Binder design against a ribonuclease P protein

The target was the ribonuclease P protein component of a Planctomycetota bacterium.

Target sequence: MHEYVADNKLRKEEKLLTRAQFDVVFKGGRSAGNKRLVVHCIENQLGHPRLGLVVSTRFGNAVERNRFKRRIREVFRTHKSDIGSHDVVVLPSKRPESRTSTFDELGESLMKLIQKLASSDVQPT

Starting minibinder sequence: EEYEYLYNSPVGNIAMNAYAMADYLEEQGMSYEDALKEAIKFVRERAKKNGLSEEEAERAIKILIKEYQ

Structure prediction before any mutation:
């Protein structure tokens, strides 16, 4: 209880870690995107959200990829109650805005896309 | 605008799910060519499961390849 360092990292149970966990989202998830992000989302039964990040080497170098991941983790960590019981996979858009947007713009995009998918009429067949 | 189409149709959704899968596999160390091959296989399997035609499956594959290049 002496920990003075704010840990902005996600807890292990808040991450998608295995291929099988990601596959559930890819097989049954719904997706939406904008100029900044692509989001895939599926309900889970955990009572809390989980985040998976997919940032290929084609997006940028390690610094650029880690910066994107760090920003998305921070938005996710501070909005868990709004996300709810969903497994969420986030990728950067191919457009320049995935790299050039402010933190606030990126966070707004993420939450708008998640909200769209959580209330969407679109159904996988 | 082009992203809207891909995300609002069964064909587009399958293609984008496969794209995300390919990116995931490549990030995990799979070669570009192998990740794309797995994603194409995934498109065919999901299209069949979801009742899409062969033509629709081929359209999804075209979208995937274009996006993943």
């Amino acid at each position: 209880m002496h920990e003075y360092v704010a840990d902005n990292k996600l807890r292990k149970e808040e991450k998608l870690l295995t291929r099988a966990q990601f596959d559930v989202v890819f097989k049954g998830g719904r997706s939406a995107g904008n100029k900044r992000l692509v989001v895939h989302c599926i309900e889970n039964q955990l009572g809390h959200p989980r985040l998976g990040l997919v940032v290929s080497t084609r997006f940028g170098n390690a610094v650029e990829r880690n910066r994107f991941k760090r920003r998305i983790r921070e938005v996710f960590r501070t909005h868990k109650s709004d996300i709810g019981s969903h497994d969420v996979v986030v990728l950067p858009s191919k457009r320049p805005e995935s790299r050039t947007s402010t933190f606030d713009e990126l966070g707004e995009s993420l939450m708008k896309l998640i909200q769209k998918l959580a209330s969407s009429d679109v159904q996988p067949t | 605008e082009e992203y809207e189409y891909l995300y609002n149709s069964p064909v587009g959704n399958i293609a984008m799910n496969a794209y995300a899968m390919a990116d995931y596999l490549e990030e995990q160390g799979m070669s570009y060519e192998d990740a794309l091959k797995e994603a194409i296989k995934f498109v065919r399997e999901r299209a069949k499961k979801n009742g899409l035609s062969e033509e629709e499956a081929e359209r999804a594959i075209k979208i995937l390849i274009k996006e993943y290049q």

All structures and outcomes here were computed, and no affinity was measured.

The first variant, A20K+L25I+Y68R, ranked far lower than the starting design. In the binder's first helix, A20 had nestled against target F26, H40 and L91, and L25 had touched target R19. Y68, in the third helix, had met target R58. The variant could not be placed reliably. Lysine may have been too long for alanine's spot, but no replacement could be singled out.

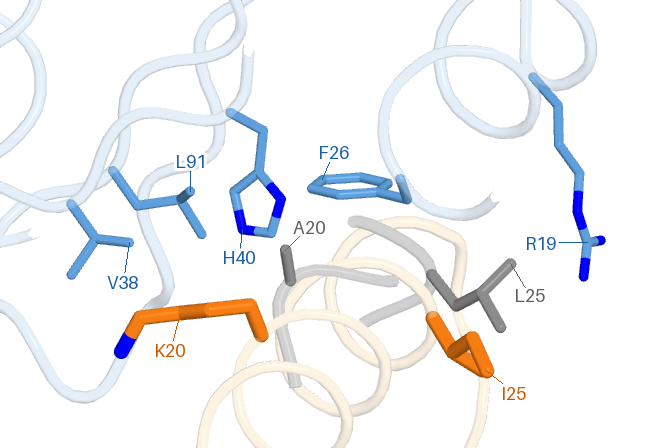
A20K and L25I near target R19, F26, H40 and L91, with old side chains gray, new ones orange and target residues blue. Throughout, dashed lines are the polar contacts of just the one model drawn; the text counts only contacts that most of the models share.

With E27Q+R46E+Y68M, predicted affinity decreased. Binder position 27, in the first helix, traded a salt bridge with target K69 for hydrogen bonds to the backbone of L53 and V55. In the second helix, E46 lost arginine's hydrogen bond to the target K27 backbone, while M68 only grazed target R58. The new bonds apparently did not repay these losses.

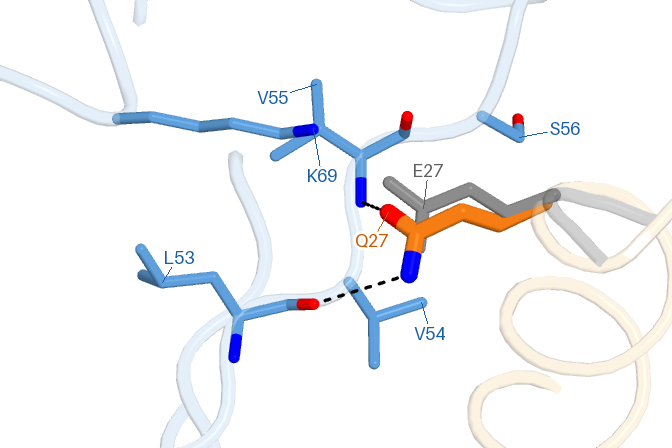
E27Q beside target L53, V54, V55 and K69.

E27I alone ranked far worse. Isoleucine lay against target V54, V55 and S56 but could not form the salt bridge to K69. Binder D23 also lost contact with target S56, and binder F42 with target F26. A bulky, branched hydrocarbon may have been an awkward fit beside this polar stretch of backbone.

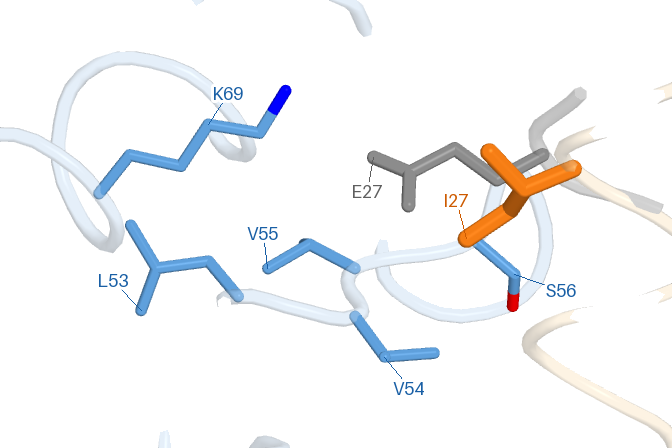
E27I beside target V54, V55, S56 and K69.

Predicted binding was much weaker for Y7N+Y24V+E26W, which had no dependable pose. Binder Y7, in the opening loop, had covered target S31, A32 and G33. In the first helix, Y24 had rested on target R19, F22, F26 and V54, and E26 had paired with target R58. Losing Y24's broad aromatic contact was a plausible cause, though it was not tested alone.

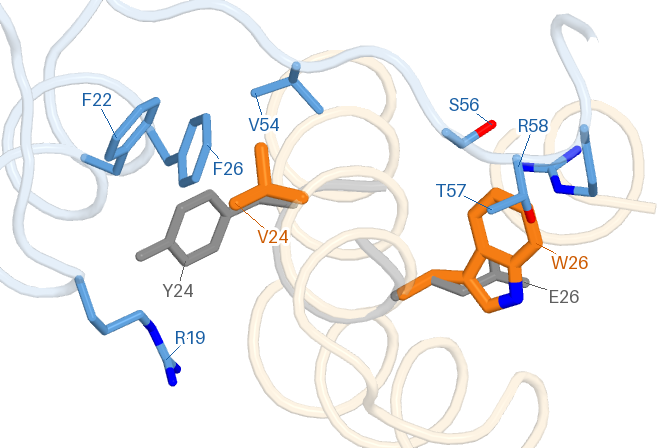
Y24V and E26W laid onto the earlier design's pose, near target R19, F22, F26, V54 and R58.

N17M+F42I+E67Y ranked lower. Binder N17, in the first helix, had hydrogen-bonded to target H40 and the F26 backbone, whereas methionine, with no amide, merely leaned on F26. In the second helix, I42 lost phenylalanine's contacts with target F26 and K27. Near the binder's end, Y67 lost a backbone hydrogen bond to target K94. Any of these could have contributed.

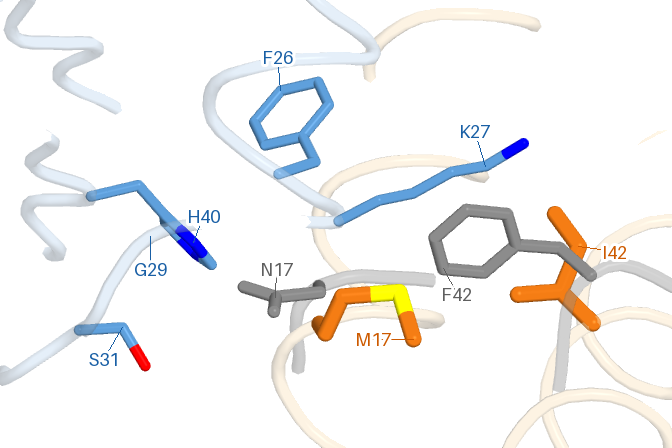
N17M and F42I near target F26, K27 and H40.

The single replacement N13H lowered predicted affinity. Asparagine, in the binder's first helix, had hydrogen-bonded to target S31, while histidine only brushed R30 and S31. The larger ring perhaps could not present its polar atoms as the amide had.

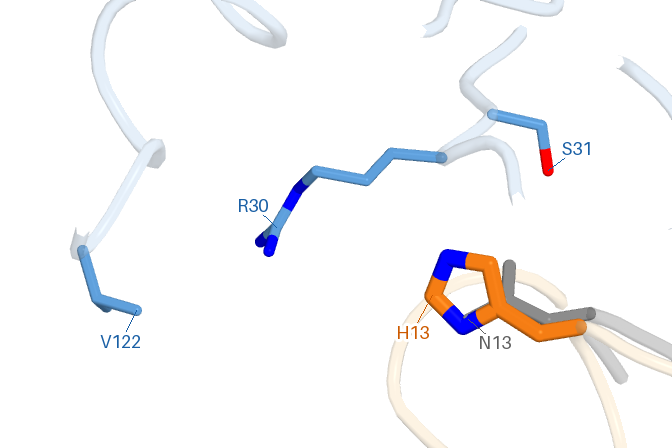
N13H beside target R30 and S31.

E26Q+E27V+Y68F also ranked worse. Removing the binder's neighboring negative charges removed its salt bridges from those positions to target R58 and K69, and binder N17 slipped off target F26. F68 preserved tyrosine's contacts with R58, so the first-helix replacements seemed the likelier cause.

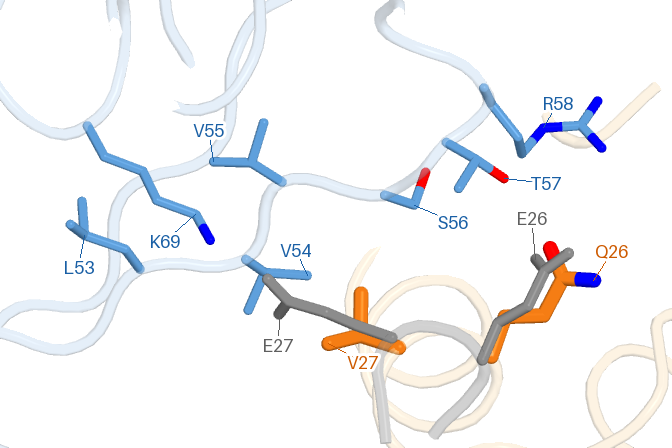
E26Q and E27V near target S56, R58 and K69.

For M16I, predicted affinity fell sharply, and no reliable pose emerged. Binder M16 had made only glancing contact with target S31, V38 and H40, which did not explain so large an effect. Isoleucine branches close to the backbone and might have disturbed how the first helix sat.

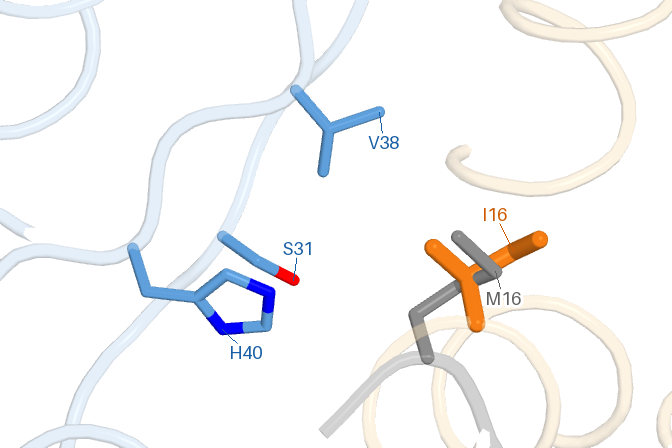
M16I near target S31, V38 and H40.

M21R+Y24N+E67W ranked far lower, with its position on the target unresolved. Binder M21 and Y24 had both pressed against target F26, and the backbone of E67 had bonded to target K94. Putting polar side chains in place of the first two probably spoiled a hydrophobic patch, although their separate effects were unknown.

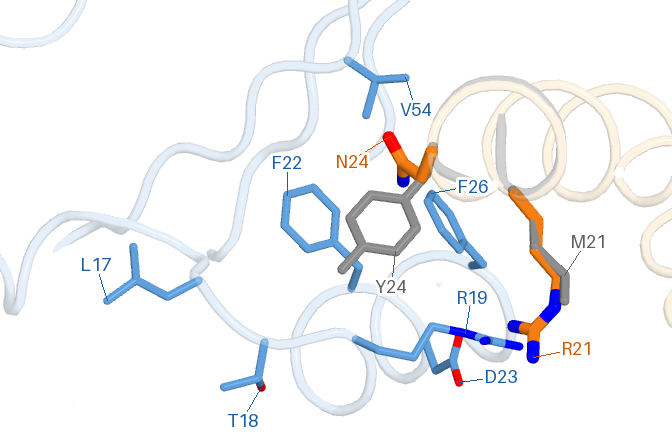
M21R and Y24N laid onto the earlier design's pose, near target R19, F22, F26 and V54.

Y3S+Y7G+Y68F ranked higher and became the best design so far, so all three replacements were carried forward. In the binder's opening loop, S3 gave up faint contacts around target K94, and G7 largely vacated target S31, A32 and G33. Binder Y5 moved onto that strand and hydrogen-bonded to S31, while binder N13 lost its bond there. F68 kept the contacts with target R58. The loop may have settled more comfortably, but the credit belonged to the combination.

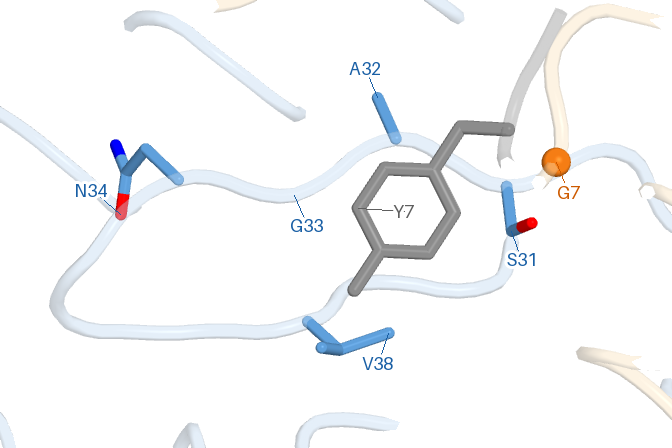
Y7G beside target S31, A32 and G33.

On this new background, A20H made predicted binding far weaker. Histidine kept alanine's partners, reached target V38 and hydrogen-bonded to target H40. However, binder Y24 lost contact with target F26, and binder D23 with target L91. The larger side chain appeared to wedge its neighbors away.

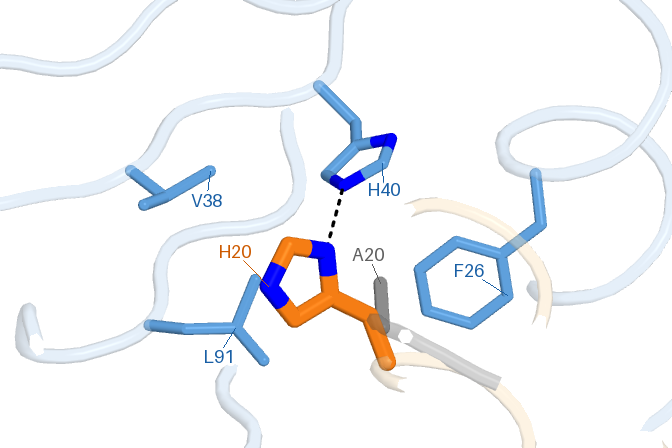
A20H among target F26, V38, H40 and L91.

E2A+M16Q+E27A left the ranking about the same and was not kept. Binder A2, in the opening loop, lost a salt bridge to target K116, and Q16 touched the target as lightly as methionine had. A27 lost the salt bridge to target K69 and the hydrogen bond to the V55 backbone. Meanwhile binder Y5 shifted toward target K116 and L117, and binder E4 bonded to target G33 through its backbone. The K69 bridge thus seemed dispensable here, perhaps because these gains compensated.

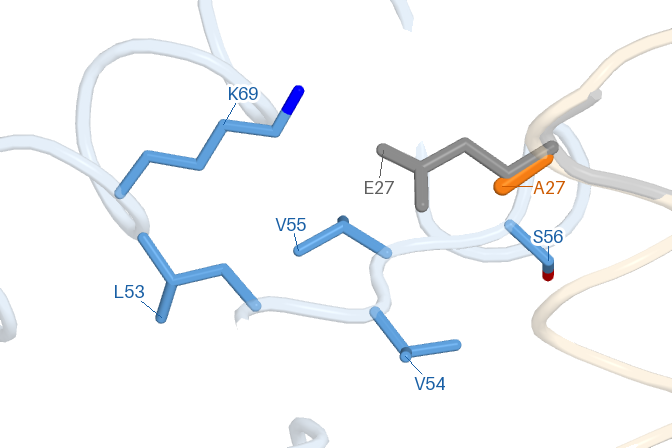
E27A beside target V55, S56 and K69.

Predicted affinity decreased steeply with Y5M+A20D+M21I, and the binder shifted. M5 lost tyrosine's hold on the target strand around S31. D20 hydrogen-bonded to target H40 but left F26, which I21 still touched. Binder N17 lost its bonds to both of those target residues. Placing a charge in alanine's snug site may have been costly, as may losing the loop's aromatic ring.

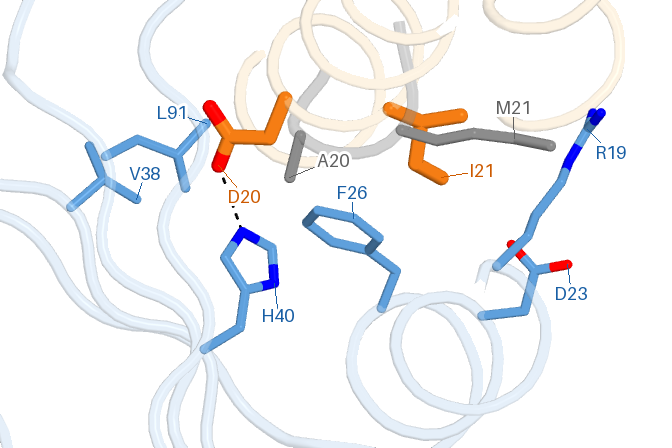
A20D and M21I near target F26, H40 and L91.

D23L ranked better and was added to the best design so far. Aspartate, in the binder's first helix, had touched target S56 and L91 and formed a salt bridge with R58. Leucine lay against S56 and R58 instead. Binder Y19 gained contact with target L91 as A20 lost it, and binder N13 bonded to the target G29 backbone. Arginine has a long hydrocarbon stem that could suit leucine, and binder E26 still supplied a partner for its charge.

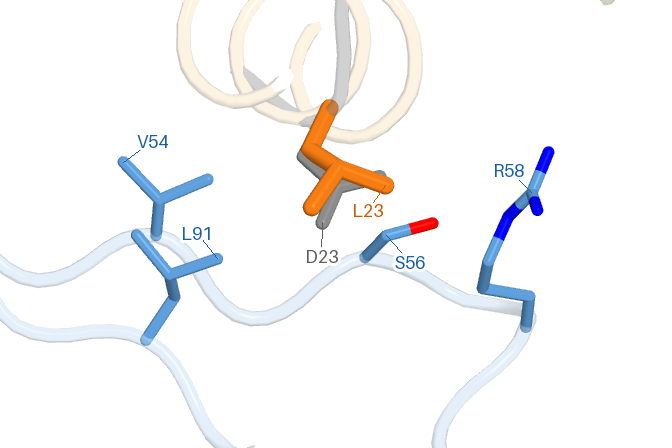
D23L near target S56, R58 and L91.

Predicted binding was weaker with F42M. Methionine still reached target F26 and K27 from the second helix, but binder N13, Y19 and L23 lost their contacts with target G29, L91 and S56, respectively. Despite gains elsewhere, including a salt bridge to target R19, the flexible chain seemed to support the interface less well than the rigid ring.

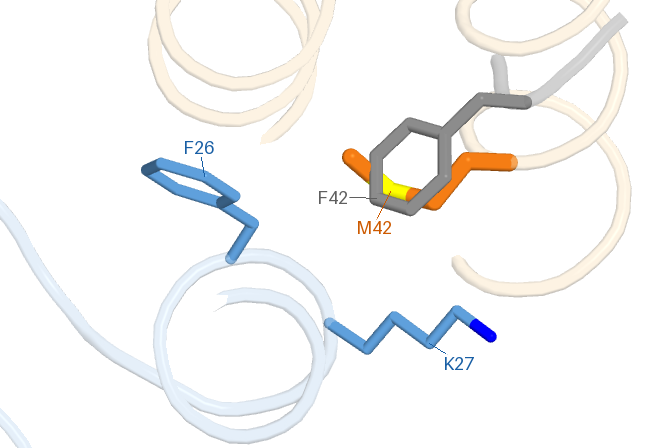
F42M beside target F26 and K27.

M21Y made little difference to predicted affinity and was not carried forward. Tyrosine maintained contact with target F26, reached R19 and hydrogen-bonded to it, while binder L23 lost contact with target S56. There was evidently room for a ring, but the gains and loss may have canceled.

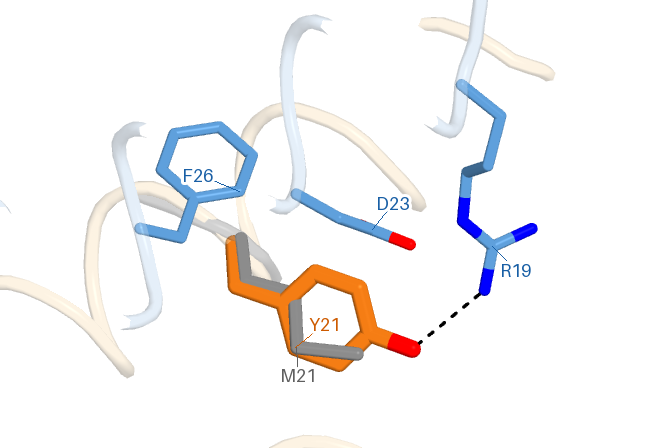
M21Y beside target R19 and F26.

A20H, now in the design containing L23, ranked lower. Histidine again bonded to target H40 and reached V38 and L91, but binder N13 and N17 lost their hydrogen bonds to the target G29 backbone, and N17 no longer lay against F26. Crowding was again a reasonable inference.

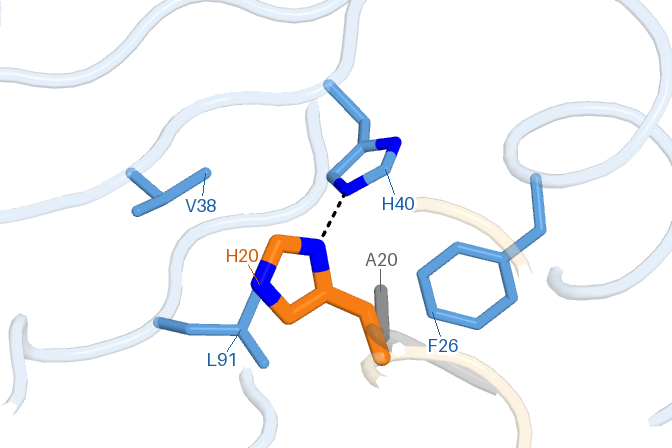
A20H among target F26, V38, H40 and L91.

The best design overall was Y3S+Y7G+D23L+Y68F, which ranked far higher than the start and had a confidently predicted interface.

Final sequence: EESEYLGNSPVGNIAMNAYAMALYLEEQGMSYEDALKEAIKFVRERAKKNGLSEEEAERAIKILIKEFQ

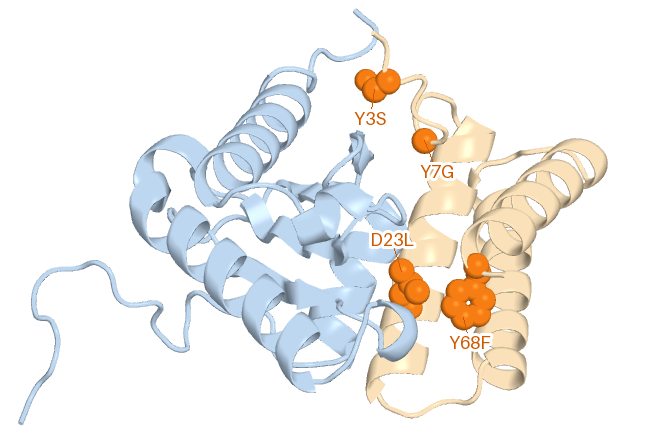
The final complex, with the target pale blue, the binder pale orange and side chains that differ from the start as orange spheres.

The predictions favored a binder whose first helix fitted closely around target F26. That meant a small alanine at binder position 20, methionine or tyrosine at 21, and aromatic rings at 24 and 42, although Y24 was only ever replaced alongside other residues. Asparagines at 13 and 17 suited the nearby target backbone, with N17 also bonding to H40. Around target R58, the preferred arrangement was leucine at 23, glutamate at 26 and an aromatic ring at 68. Binder Y5 covered the S31 strand, R46 held the K27 backbone, and E27 paired with K69, though alanine was tolerated at 27 in one combination.

The predictions argued against larger or charged side chains at 20, isoleucine at 16 or 27, histidine at 13 and methionine at 42. Against this target, a new hydrogen bond or salt bridge counted for little when the surrounding fit suffered.